Interviewer: What surface does this nanobody cover on its target, large ribosomal subunit protein bL21c?

Target: MTNYAIVKASGRQLWFEPGKYYNINYVHANPGDKIIFYKVLLLKNTNSLLIGKPFVEKVEVHATILQHLKDKKITVFKMQAKKGTKKKKGYKTVLTKIKINCIHNHKK

Starting nanobody: AVQLQASGGGFVQPGGSLRLSCAASGFSDDSYGNNWFRQAPGKEREFVSEIREVSGLIYYADSVKGRFTISRDNSKNTVYLQMNSLRAEDTATYYCAKPDGDIYVPGGYDYWGQGTQVTVSS

Co-folded model of the target and the binder:
């Protein structure tokens, strides 16, 4: 029996479980910062299922930024041909690792 | 383009009341959340109140608890701040602000209104 929430973030639907770690698209915040996903589409508890219209009111998902993950040094070298391709953009992929701290339900 | 328009400021005697409005345009979401901040001359901008987008959770600074009430009307994309029992120290320019995107982050307010002046004087 696993509690979880489905949230809308960055044009995607993300499945978050408390205590779990996720790599998501870059978030402009520092490691240690607390962030909040507030567009909760669905909340599943042990004995209940809340479905949003389109969002569930009084429910938020709280997370902590752990680190930003960079993936540029290898990909940029491989993607940049020296001769005649100086206009080719290098790949810079920045992901943000987060930990889901809790799913807050403030209806009570 | 997203725009925030704060209004409803004015001159009022101590103990009086004012209702501020922050109307938003250009947002695509069904709900509207807002933070109120204020700044007196020579002081740093300070938090006043928040109603979070979607969840509707409400927060107040200790200095305004019991005197100010935040609310919203999603049909008008407008957030209101009802200010009662006003004091001289409430004199400030009041700003509304809203984050851009689906995640609240510290200091992540991307849109700010121009502010509305509240003056409380005897």
């Amino acid at each position: 029996m696993t509690n979880y929430a489905i949230v809308k973030a960055s044009g995607r639907q993300l499945w978050f479980e408390p205590g779990k770690y996720y790599n998501i698209n870059y978030v402009h915040a520092n490691p240690g910062d607390k962030i909040i996903f507030y567009k909760v589409l669905l909340l599943k508890n042990t004995n209940s299922l809340l479905i949003g219209k389109p969002f569930v009111e009084k429910v938020e998902v709280h997370a902590t930024i752990l680190q930003h993950l960079k993936d540029k040094k290898i990909t940029v070298f491989k993607m940049q041909a020296k001769k005649g391709t100086k206009k080719k953009k290098g790949y810079k992929t920045v992901l943000t690792k987060i930990k889901i701290n809790c799913i807050h339900n403030h209806k009570k | 383009a997203v725009q925030l328009q704060a209004s409803g400021g004015g001159f009022v005697q101590p103990g009086g009341s004012l209702r501020l409005s922050c109307a938003a345009s250009g947002f695509s979401d069904d709900s509207y959340g807002n933070n109120w901040f204020r700044q007196a001359p020579g002081k740093e901008r300070e938090f006043v109140s928040e109603i979070r987008e979607v969840s509707g959770l409400i927060y107040y600074a200790d200095s305004v608890k019991g005197r100010f009430t935040i609310s919203r009307d999603n049909s008008k994309n407008t957030v209101y701040l009802q200010m009662n029992s006003l004091r001289a120290e409430d004199t400030a320019t009041y700003y509304c602000a809203k984050p851009d995107g689906d995640i609240y982050v510290p200091g992540g307010y991307d849109y700010w209104g121009q502010g509305t002046q509240v003056t409380v004087s005897s």

Designer: It covers several strands and their neighbouring loops. CDR3 lies along the target strand from D33 to F37 and reaches A9 and S10, CDR2 meets target Y38, F55, K58 and E60, and CDR1 touches target K39. Numbering is sequential along each chain and follows no antibody scheme. All structures and binding changes here are computed, with none confirmed by measurement.

Interviewer: With the start as our incumbent, the best design so far, what does D30I/I103G do?

Designer: Predicted affinity decreases. Binder D30 only grazes target P54, whereas I103 rests against target A9, I35 and F37. Glycine probably leaves that hydrophobic patch uncovered, but the mutations come together and the new complex cannot be modelled reliably.

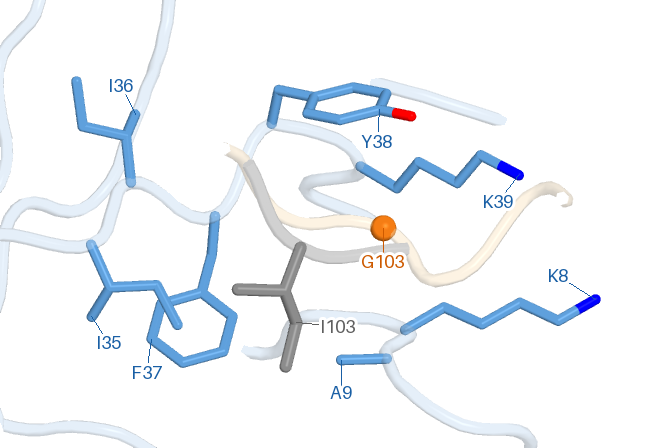
I103G is shown near target A9, I35 and F37, with the old side chain gray, the new one orange and target residues blue. Throughout, dashed lines are the polar contacts of just the one model drawn; the discussion ignores those that don't recur across predictions.

Interviewer: What about P106Q in CDR3?

Designer: Computed binding is about the same. Proline touches target D33, while glutamine contacts target K34 and I36 and makes a backbone hydrogen bond with K34. Binder V105 also reaches target A29. These contacts bring no clear benefit, so the incumbent stays.

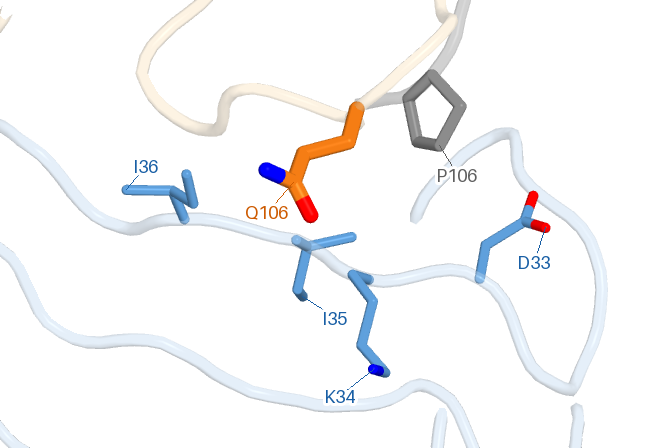
P106Q is shown beside target D33, K34 and I36.

Interviewer: And R52K/D102F?

Designer: It scores below the incumbent. Binder R52 forms a salt bridge with target E60, and binder D102 forms one with target K39 while hydrogen bonding to the S10 backbone. Phenylalanine cannot supply those polar contacts, though without a dependable structure the cause stays open.

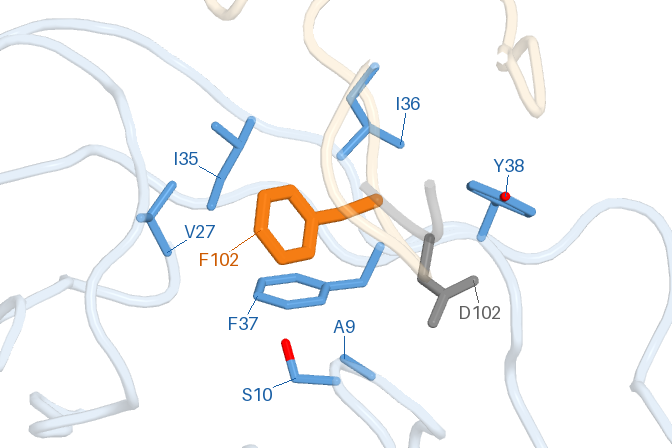
D102F is shown near target A9 and S10.

Interviewer: How does D102L fare alone?

Designer: Predicted affinity is lower. Leucine's placement is uncertain, but it lacks aspartate's charge and hydrogen bonding, and may fit poorly beside target S10 and K39.

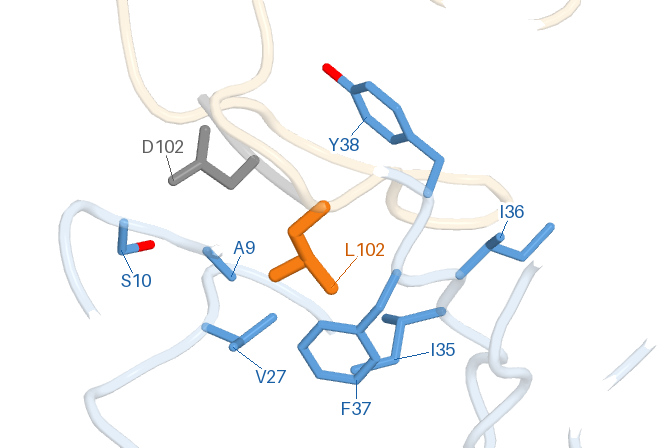
D102L appears with target A9, S10 and Y38.

Interviewer: What happens with P106L?

Designer: It scores level with the incumbent and is not kept. Like glutamine, leucine trades target D33 for K34 and I36 and adds the backbone bond, while binder V105 reaches target A29. The shared pattern may come from replacing proline, which has no backbone NH.

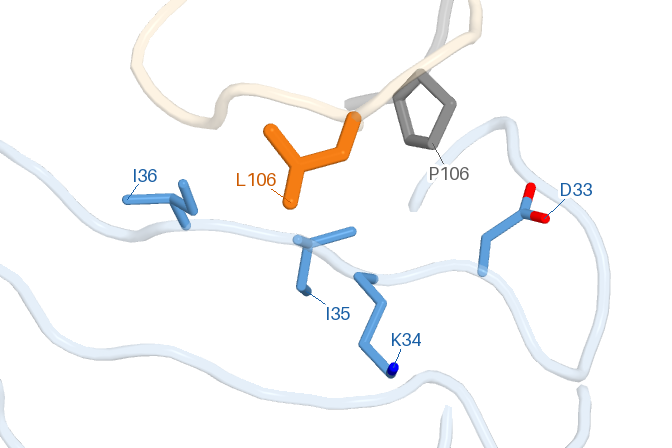
P106L is drawn along target D33 to I36.

Interviewer: And L57Y/Y104N?

Designer: Computed binding goes down, and no trustworthy pose emerges. Binder L57 originally touches target K58, E60 and H106, while Y104 lies against target Y38 and pairs backbones with I36. Asparagine may cover Y38 less well, but either mutation could be responsible.

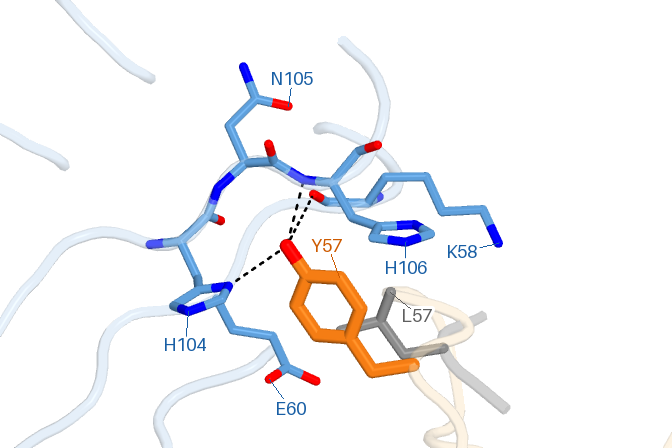
L57Y is shown near target K58, E60 and H106.

Interviewer: What does Y32F/P106V/G108K do?

Designer: Predicted affinity increases greatly, making this the incumbent. Binder positions 32 and 108 previously lack steady contacts. Now F32 in CDR1 meets target Y38 through packing and a backbone hydrogen bond, and K108 bonds to the target H28 backbone. V106 moves from target D33 to K34 and I36, as glutamine and leucine do. Binder D30 and V105 gain target K39 and A29 respectively, while binder E53 leaves Y38. The broader coverage plausibly helps, but no single mutation can take the credit.

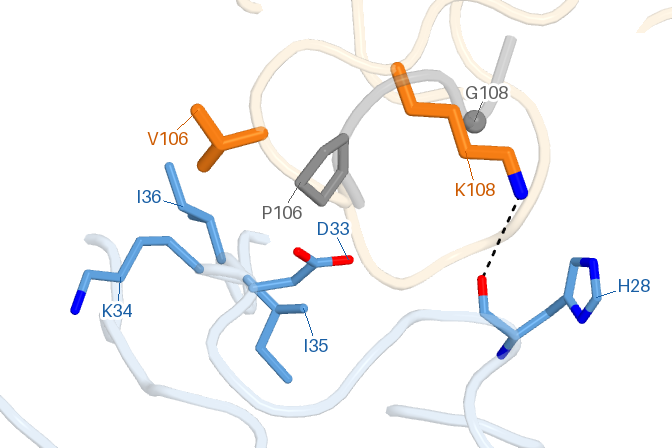
P106V/G108K is shown with target H28, K34 and I36.

Interviewer: On that background, what about D102P?

Designer: Computed binding is essentially unchanged, and aspartate stays. Proline gives up packing with target A9 and K39 and the S10 hydrogen bond, merely brushing S10 and Y38. The contacts do not explain this tolerance.

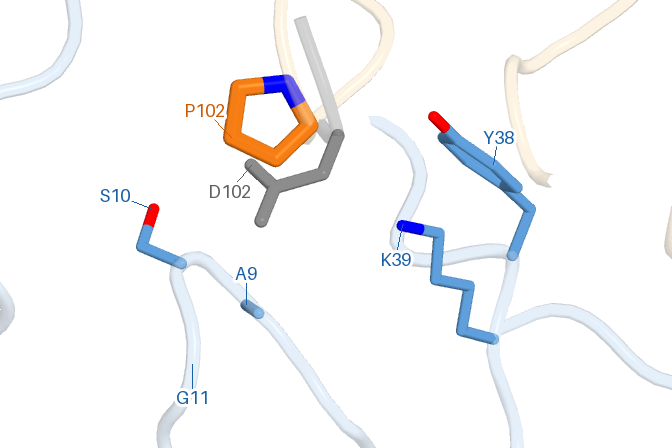
D102P appears beside target A9, S10 and K39.

Interviewer: And G101E/D102E/V105L?

Designer: It scores far below the incumbent. Binder E101 keeps its backbone bond to target Y38, but E102 loses target K39, and L105 exchanges target I35 for D33. Longer side chains may fit this stretch of CDR3 poorly, though their effects cannot be separated.

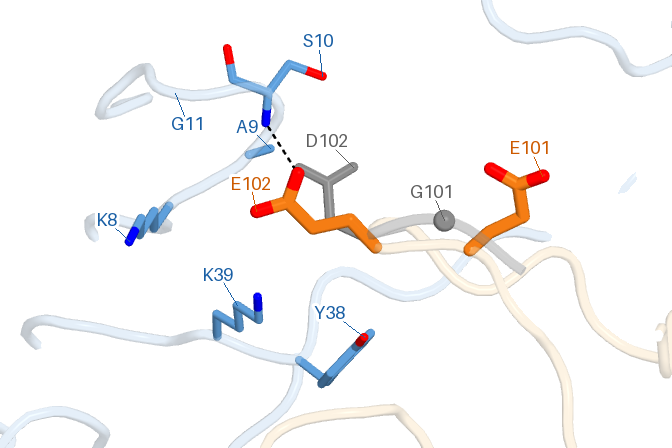
G101E/D102E is shown near target S10, Y38 and K39.

Interviewer: How about G101D/V106L?

Designer: Predicted affinity decreases. Binder position 101 still bonds to target Y38, and 106 still holds target K34 and I36, so the contacts offer no explanation. Losing glycine's backbone freedom is one possibility.

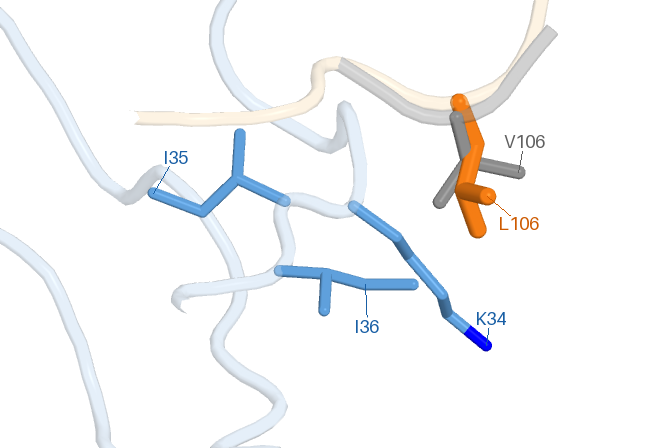
V106L is drawn beside target K34, I35 and I36.

Interviewer: What comes of F32V/I103N/K108R?

Designer: Computed binding goes down sharply. Binder V32 loses target Y38, and N103 keeps target I35 and F37 but loses A9. R108 preserves the bond to target H28. Removing an aromatic ring and putting a polar amide on a hydrophobic patch could both contribute.

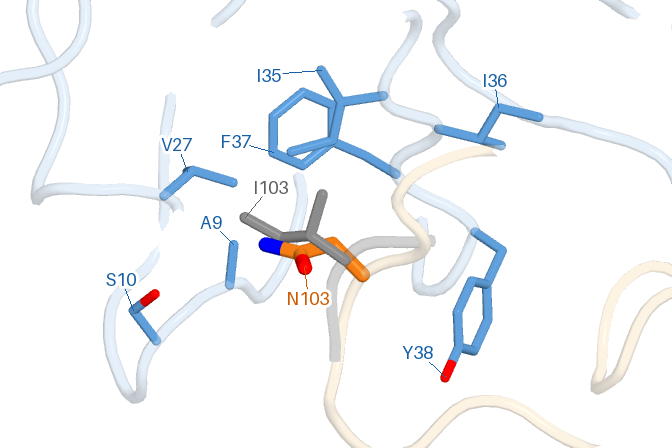
I103N is shown against target A9, I35 and F37.

Interviewer: And G56P/Y104L?

Designer: Predicted affinity is lower. Binder P56 retains the backbone bond to target K58, and L104 retains target I36 and Y38. However, binder R52 and S55 stop packing against target E60. Proline may reshape CDR2, or leucine may replace the ring imperfectly.

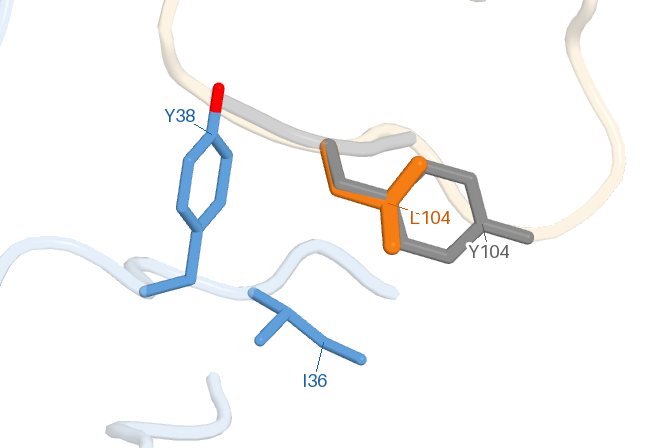
Y104L appears with target I36 and Y38.

Interviewer: What does S31L/V54Q/D102Y do?

Designer: Predicted affinity decreases greatly. Binder L31 loses a faint touch on target Y38, while Q54 keeps valine's neighbours but puts a polar group beside target Y38 and F55. Y102 leans on target S10 without the hydrogen bond, and binder D30 loses packing with target K39. Since proline forgoes that same bond at no clear cost, bulk at 102 or polarity at 54 seems a likelier cause.

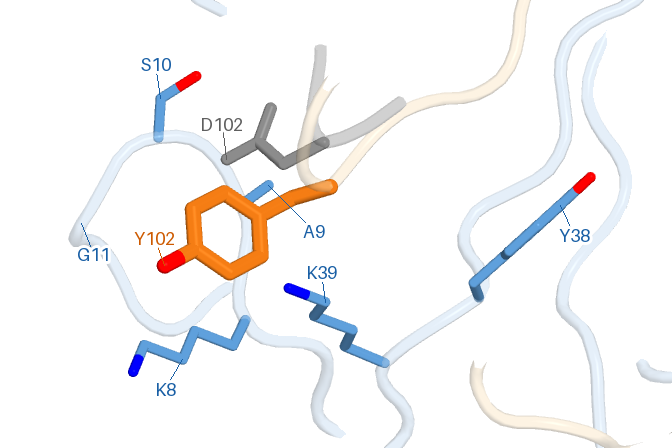
D102Y is shown near target A9, S10 and K39.

Interviewer: How does D102R/I103Y/V105F fare?

Designer: It scores far below the incumbent, with no reliable placement. The original residues cover target A9, A29, I35, F37 and K39. Larger replacements may crowd that surface, and arginine could repel K39.

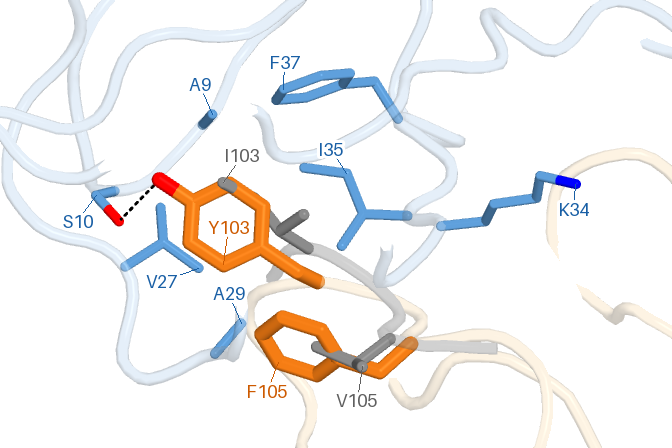
I103Y/V105F is drawn with target A9, A29, I35 and F37.

Interviewer: And D30Q/Y59T?

Designer: Computed binding goes up, and both mutations join the incumbent. Binder Q30 gives up salt bridges to target K8 and K39 and a backbone bond to Y38, keeping F55 and a backbone bond to K39. T59 loses a marginal contact with target H106. Binder F32 gains target I36, while binder S55 and G56 lose backbone bonds to target K58. With so much lost, the contacts do not readily explain the gain.

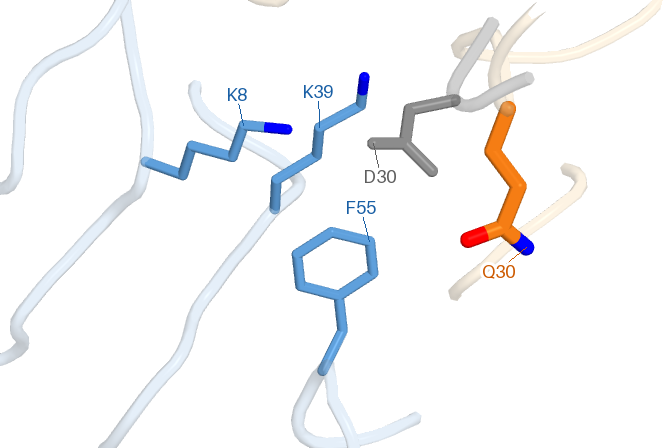
D30Q is shown beside target K8, K39 and F55.

Interviewer: What about F32I/G101S/Y104V?

Designer: Predicted affinity is much lower. Binder I32 and S101 both lose steady target contact, including their backbone bonds to Y38. V104 still pairs backbones with target I36 but no longer packs against it, and binder Q30 loses its bond to target K39. Together, the mutations appear to loosen the fit around target I36 and Y38.

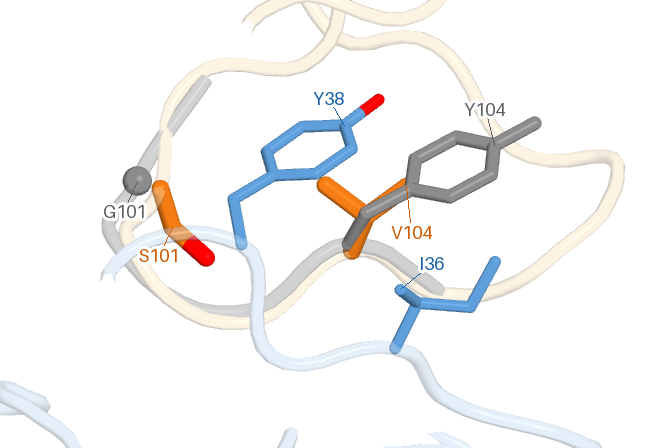
G101S/Y104V appears beside target I36 and Y38.

Interviewer: What happens with V54I?

Designer: Predicted affinity is higher, so it becomes the incumbent. In CDR2, valine touches target Y38 and F55, while isoleucine also reaches K39 and E57. Its extra carbon probably fills the space better, even though binder Q30 lets go of F55.

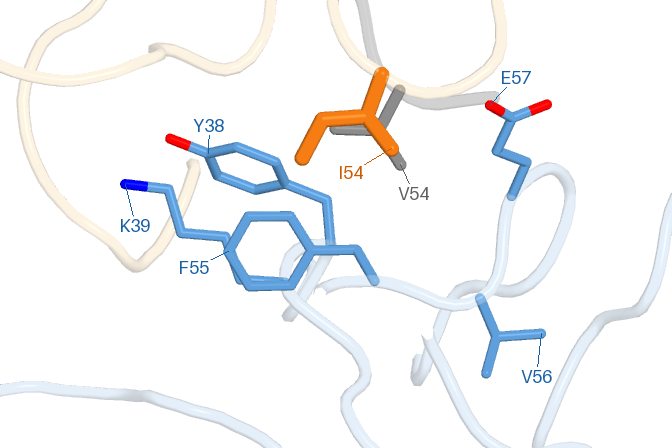
V54I is shown among target Y38, K39, F55 and E57.

Interviewer: And I103L?

Designer: Computed binding goes down, and isoleucine stays. Leucine keeps target I35 and F37 but swaps A9 for V27, and binder D102 loses packing with target K39. As the two side chains are isomers, shape appears to matter here.

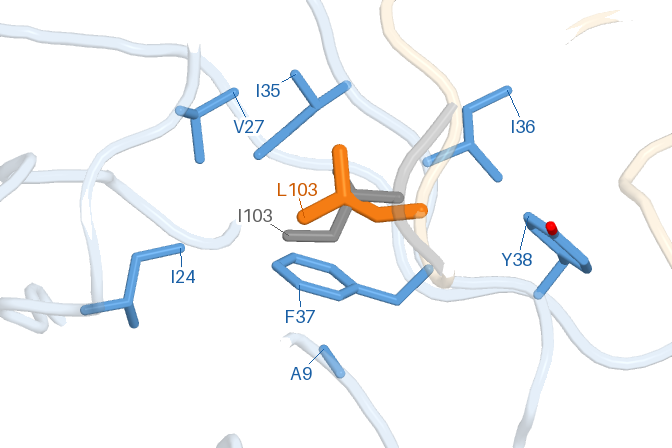
I103L is drawn with target A9, V27, I35 and F37.

Interviewer: Which design is best overall?

Designer: The one carrying D30Q/Y32F/V54I/Y59T/P106V/G108K, whose predicted affinity is far higher than the start's.

Its sequence: AVQLQASGGGFVQPGGSLRLSCAASGFSDQSFGNNWFRQAPGKEREFVSEIREISGLITYADSVKGRFTISRDNSKNTVYLQMNSLRAEDTATYYCAKPDGDIYVVGKYDYWGQGTQVTVSS

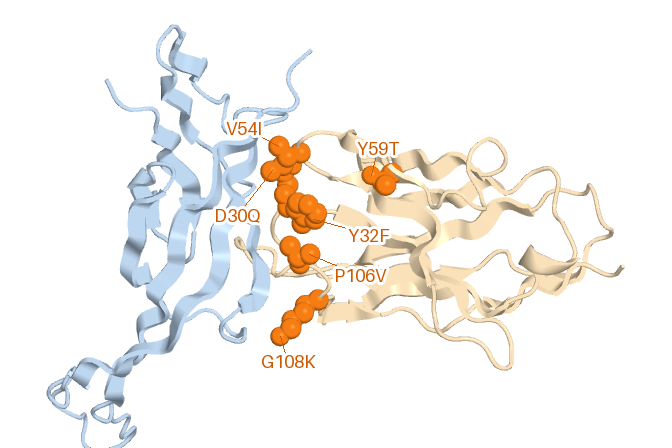
The final complex shows the target in pale blue and the binder in pale orange, with side chains that differ from the start as orange spheres.

Interviewer: What does this target want from a binder?

Designer: The predictions favor a CDR3 that pairs backbones with target K34 and I36, surrounded by closely fitting hydrophobic side chains. Single mutations support isoleucine at binder 103, against target A9, I35 and F37, and at binder 54, beside target Y38 and F55. Binder 102 accepts aspartate or proline, while leucine is disfavored.

Combined mutations give less direct support for binder F32 and Y104 over target I36 and Y38, glycine at 101, valines at 105 and 106, and the Q30 and T59 pair. The same holds for K108, which ends up in a salt bridge with target D33. The predictions argue against crowding binder positions 101 to 103, putting polar groups at 54 or 103, or removing the rings at 32 and 104.